The target is the mobilization protein from the Rhizobium/Agrobacterium group, or possibly one domain of it.

Target sequence: MRKPIAERIRQLEERRKALQARLDRQERAQATRRKILLGSFLLEQLQRNDQTRHHDELRQWLAKELPAFFTRDADLALFADILEPASLPDVQDNSDDNDQR

Starting binder sequence: GEEERRQFEEQAARREAIYQRALRPYASAQERVGRKLARAQERLAASSDEERREHLRRKIQRYEEYLAMAARYERDTLILQAGHRESVARRRAQ

All structures here are modelled, and every statement about binding is a prediction drawn from them, not a measurement.

Problem: What does R to N at position 15, in the binder's first helix, do to the starting design?

Solution: The mutant is predicted to bind far more weakly and is dropped. R15 only grazes target P67 and L83, yet with N15 no reliable pose emerges. Such light contacts do not explain the loss.

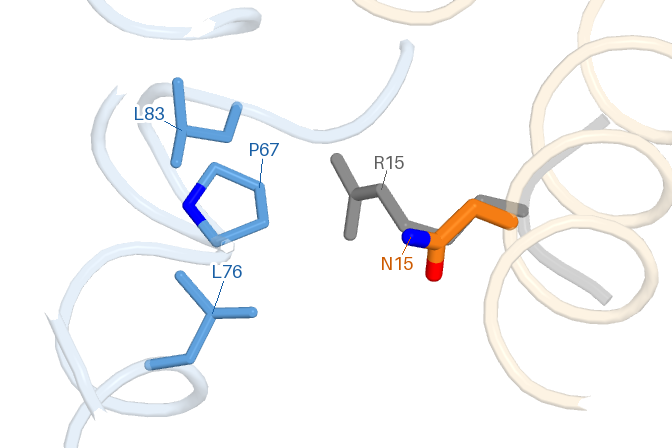
R to N at position 15 on the earlier pose near target P67, L76 and L83, with the old side chain gray, the new one orange and target residues blue. Each close-up shows one of several predicted models, with close polar atoms joined by dashes; some don't hold up in repeat predictions, and the text doesn't count them.

Problem: What follows from R to L at position 72 and T to W at position 77, in the second helix?

Solution: The pair is predicted to destabilize the complex greatly, so the start remains the running best. R72 lies against target N49, and T77 against target P85; the mutant has no dependable placement. Tryptophan may crowd the proline, but either change could be responsible.

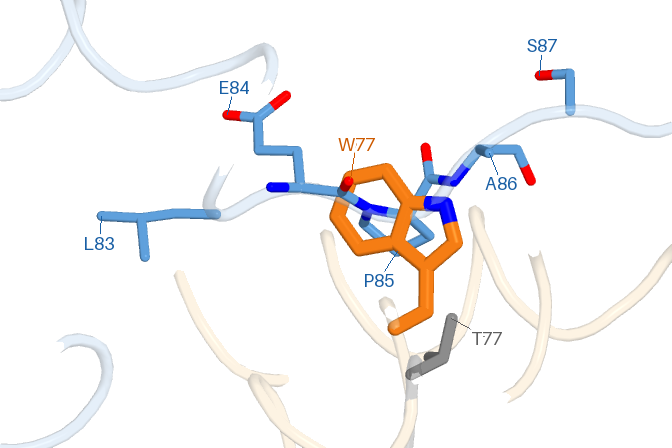
T to W at position 77 on the earlier pose, beside target L83 through S87.

Problem: How does the binder fare with R to S at position 75 and L to Y at position 80?

Solution: It is predicted to bind more weakly, and neither change is kept. R75 touches target Q51 and forms a salt bridge with target D56, whereas short, neutral S75 holds no lasting contact. Y80 keeps leucine's contact with target E84, loses L83 and hydrogen-bonds to target R59. Binder E86 also loses its hydrogen bond to target Q60.

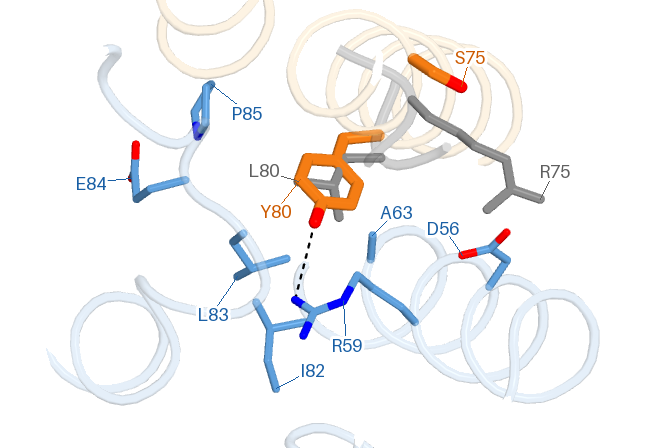
L to Y at position 80 and R to S at position 75, with target D56, R59, L83 and E84.

Problem: What is the effect of H to K at position 55, in the second helix?

Solution: This change is predicted to destabilize the complex severely and is discarded. H55 only brushes target S95, and the lysine mutant cannot be placed with confidence. The contacts offer no clear reason.

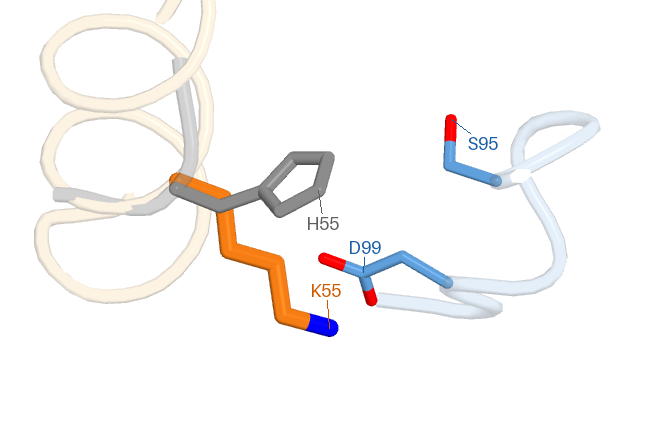
H to K at position 55 on the earlier pose, near target S95 and D99.

Problem: What happens with Y to F at position 66 and G to Y at position 83?

Solution: Much weaker binding is predicted, and the running best stands. Y66 rests against target L88, P89 and V91 and hydrogen-bonds to the P89 backbone, which phenylalanine's side chain cannot do. G83 skims target Q60, A63 and K64, where a ring might not fit. With no trustworthy pose, the two effects cannot be separated.

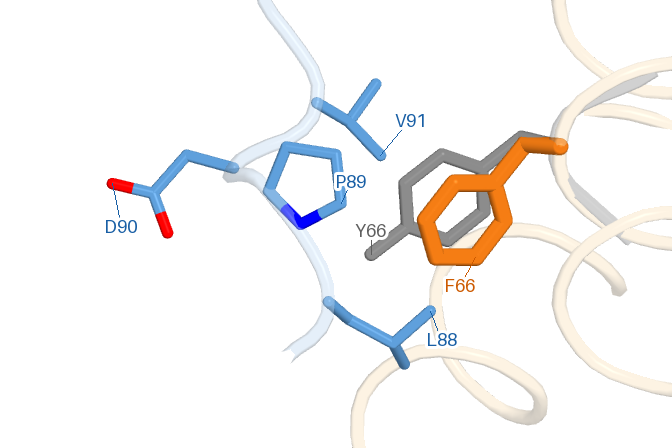
Y to F at position 66 on the earlier pose, beside target L88, P89 and V91.

Problem: What comes of K to Q at position 59 with L to Y at position 80?

Solution: The pair is predicted to destabilize the complex and is set aside. Position 59 stays peripheral, grazing target D93 instead of S95. Y80 again hydrogen-bonds to target R59, now touching A63 and L83 but not E84. Binder E86 again loses its bond to target Q60, suggesting that tyrosine disturbs nearby contacts.

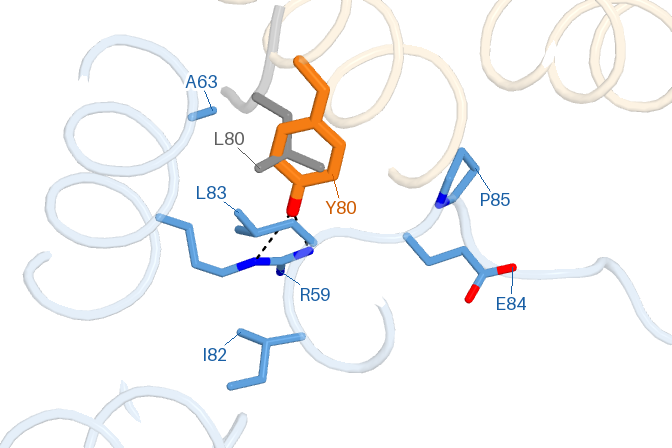
L to Y at position 80, with target R59, A63, L83 and E84.

Problem: What results from R to N at position 15 with D to N at position 76?

Solution: The mutant is predicted to bind more tightly and becomes the running best. Binder D76 sits near the like charge of target D56; neutral N76, in a shifted pose, nestles against target P67 and L76. Binder R75 trades its salt bridge with target D56 for one with D73, and binder I79 also moves to D73. Binder K36 gains a salt bridge with target D96, while N15 just brushes target D81. Since N15 alone fares badly, the difference appears to come from position 76, perhaps through relieved repulsion.

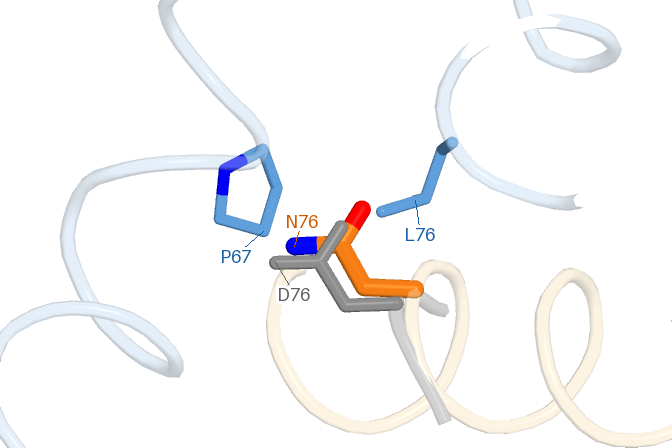
D to N at position 76, with the old binder laid onto the new pose beside target P67 and L76.

Problem: What does H to K at position 55 do in this running best?

Solution: It is again predicted to destabilize the complex sharply and is left out. H55 lightly touches target S95 and D99. Lysine might seem to suit the aspartate, but no credible pose results, for reasons the contacts do not reveal.

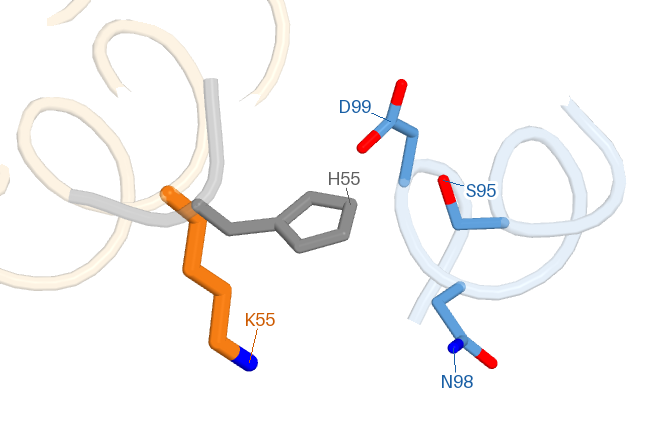
H to K at position 55 on the earlier pose, near target S95, N98 and D99.

Problem: How do A to F at position 22 and L to W at position 80 affect binding?

Solution: The mutant is predicted to bind much more weakly and is not retained. F22 adds target A86 to alanine's contact with P85. L80 fits against target L76, F79 and A80; W80 loses F79, spreads to A63 and L83 through P85, and hydrogen-bonds to the L76 backbone. Binder I18 loses target P85, and binder I79 loses target A77. The larger rings may displace their neighbours, though neither is tested alone.

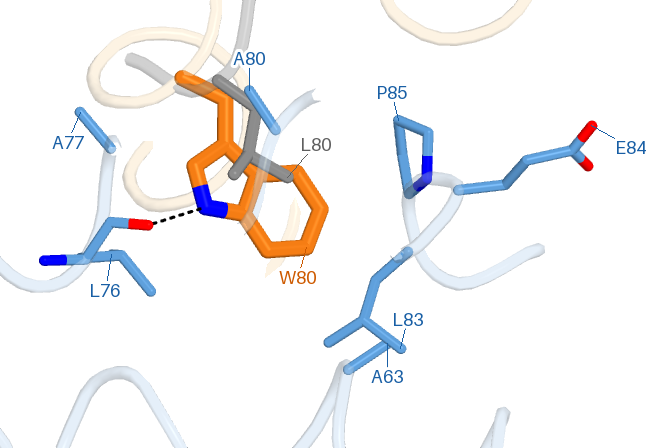
L to W at position 80, among target A63, L76, A80, L83 and P85.

Problem: What does Y to R at position 66 do?

Solution: A large destabilization of the complex is predicted, so tyrosine stays. Y66 touches target P89 and V91 and hydrogen-bonds to the P89 backbone; R66 yields no reliable pose. A flexible, charged chain probably suits this nonpolar patch less than a flat ring does.

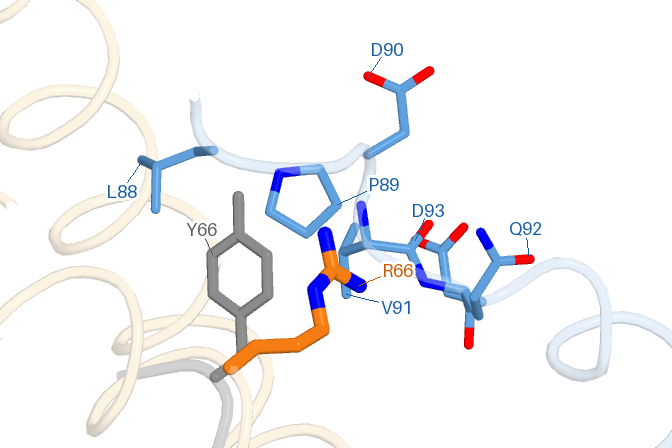
Y to R at position 66 on the earlier pose, beside target L88 through D93.

Problem: What happens with A to L at position 29 and K to A at position 59?

Solution: Predicted binding is weaker, and both changes are dropped. A29 grazes target L88, but L29 meets target R16 and Q20 in a different pose altogether. In the running best, K59 forms salt bridges with target D96 and D99, while A59 has no stable partner. Added bulk or lost charge could drive the move.

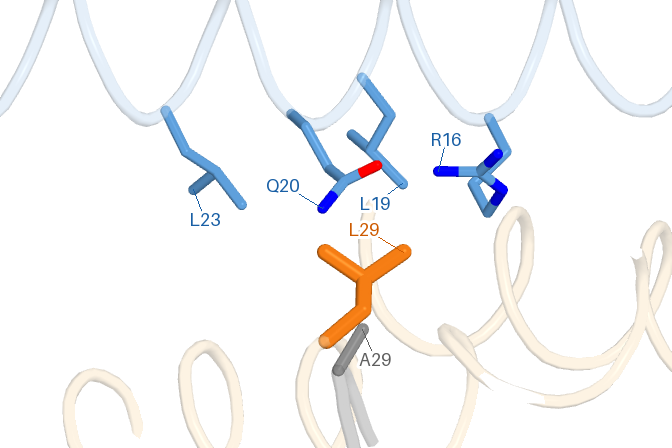
A to L at position 29, with the old binder laid onto the new pose near target R16 and Q20.

Problem: What about A to F at position 29 alone?

Solution: This mutant is predicted to bind far more weakly, so alanine remains. Its light touch on target L88 gives way to an uncertain placement. Together with the leucine mutant, this suggests little spare room there.

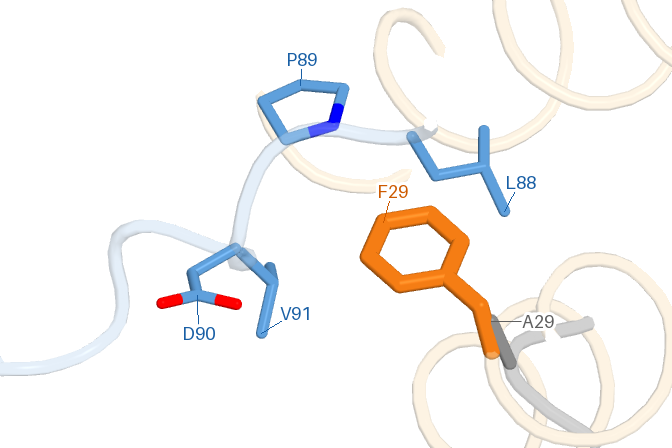
A to F at position 29 on the earlier pose, near target L88 through V91.

Problem: What does L to Y at position 80 do by itself?

Solution: It is predicted to destabilize the complex strongly, and leucine is kept. Y80 retains target L76 and A80, reaches A63 and L83 and hydrogen-bonds to the A63 backbone, but loses F79. Binder N76 loses target L76, and binder I79 loses target A77. As with tryptophan, the ring seems to gain contacts at its neighbours' expense.

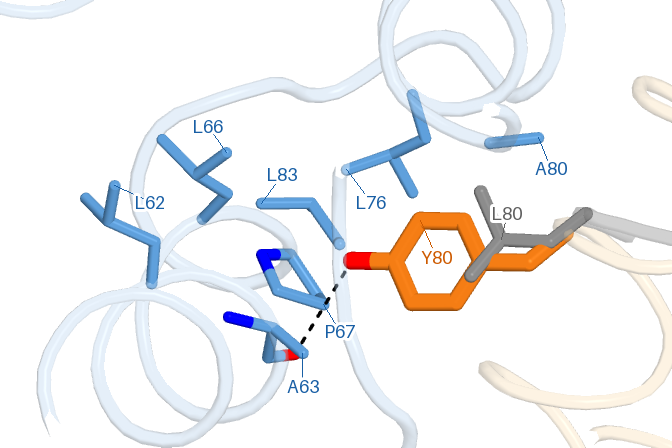
L to Y at position 80, with target A63, L76, A80 and L83.

Problem: How does Y to F at position 19, in the first helix, fare?

Solution: Binding is predicted to be much weaker, leaving the running best unchanged. Y19 hydrogen-bonds to the backbone of target A80 and touches P85. Lacking the hydroxyl, F19 lies against target A77 and A80 in a shifted pose. Binder I18 and A22 leave target P85, and binder Y26 loses its bond to the target A86 backbone. The hydroxyl probably holds this helix in register.

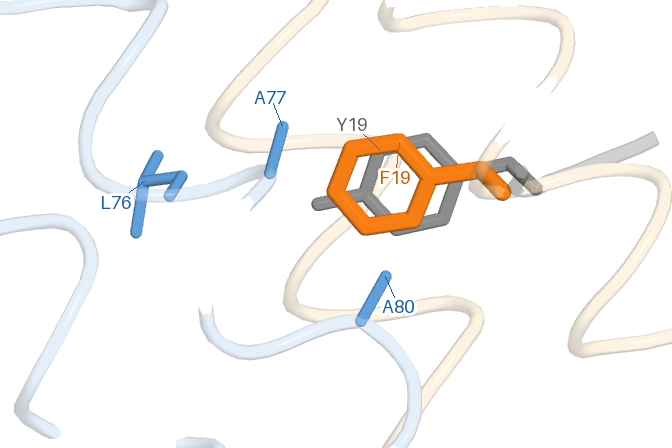
Y to F at position 19, with the old binder laid onto the new pose near target L76, A77 and A80.

Problem: What follows from P to Q at position 25, also in the first helix?

Solution: The change is predicted to stabilize the complex and joins the running best. P25 skims target L88, and Q25 has no persistent target contact. However, binder Y19 gains a hydrogen bond to target D81, and binder M69 now meets target L88. Proline disrupts helical hydrogen bonding, so replacing it may help the helix present its side chains.

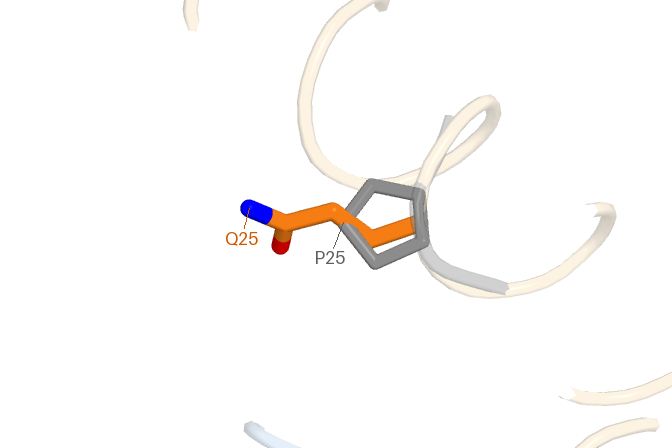
P to Q at position 25, with no target residue close enough to draw.

Problem: What do K to H at position 36 and R to F at position 52 do?

Solution: Predicted binding is essentially unchanged, and the pair is not adopted. H36 still touches target D93 but without lysine's salt bridge, while F52 lies against target R101, which R52 only grazes. Binder V33 gains contact with target V91, and binder H55 hydrogen-bonds to target D97. Gains and losses may cancel.

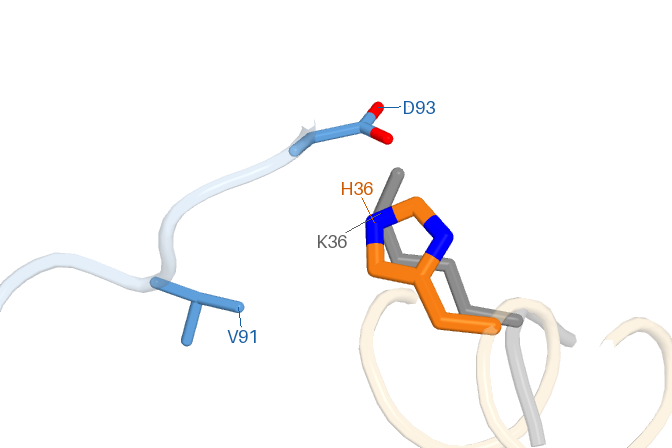
K to H at position 36, near target V91 and D93.

Problem: What is the effect of Y to L at position 66?

Solution: The mutant is predicted to bind far more weakly and is discarded. Y66 covers target L88, P89 and V91 and bonds to the P89 backbone; L66 merely brushes V91, and the pose shifts. Nonpolar character alone seems unable to replace tyrosine's reach and hydroxyl.

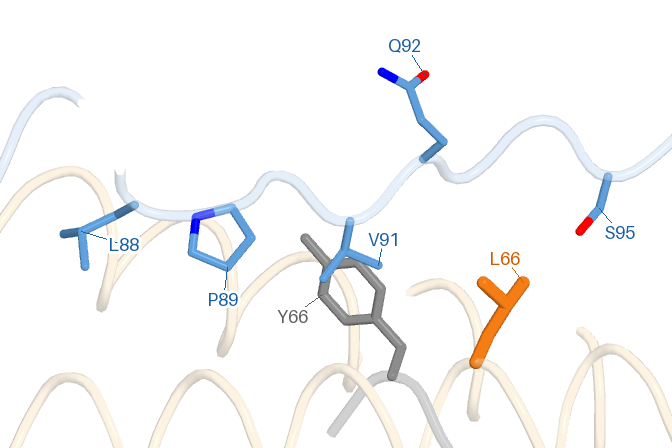
Y to L at position 66, with target L88, P89 and V91.

The best design overall carries R to N at position 15, P to Q at position 25 and D to N at position 76. It is predicted to bind far more tightly than the start, with a confidently modelled interface.

Final binder sequence: GEEERRQFEEQAARNEAIYQRALRQYASAQERVGRKLARAQERLAASSDEERREHLRRKIQRYEEYLAMAARYERNTLILQAGHRESVARRRAQ

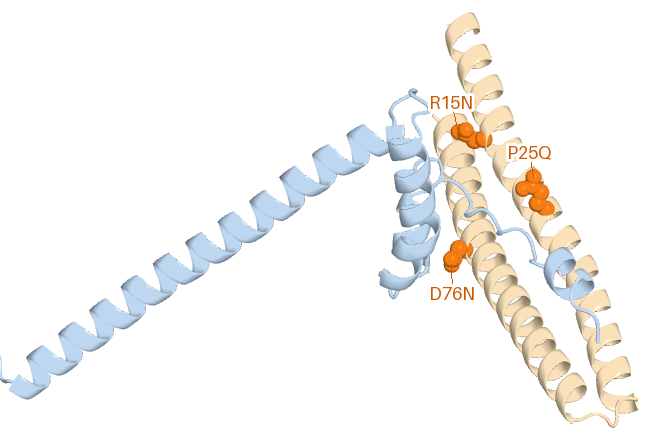
The whole final complex, with the target pale blue, the binder pale orange and side chains that differ from the start as orange spheres.

The predictions favor a binder that cradles the target loop from P85 to V91. Binder I18, A22 and T77 meet P85, while binder Y26, Y66, M69, A70 and Y73 surround L88. Tyrosine is preferred at binder positions 19 and 66, which hydrogen-bond to target D81 and the P89 backbone. Binder N15 and H84 also bond to D81.

Against the target stretch from D73 to F79, the models favor neutral N76 and aliphatic I79 and L80 on the binder, with R75 pairing with D73. Binder K36 pairs with target D93, though that salt bridge appears replaceable. Position 25 does better with glutamine than proline. The predictions argue against an acid at binder position 76, large rings at 80, bulk at 29 and lysine at 55.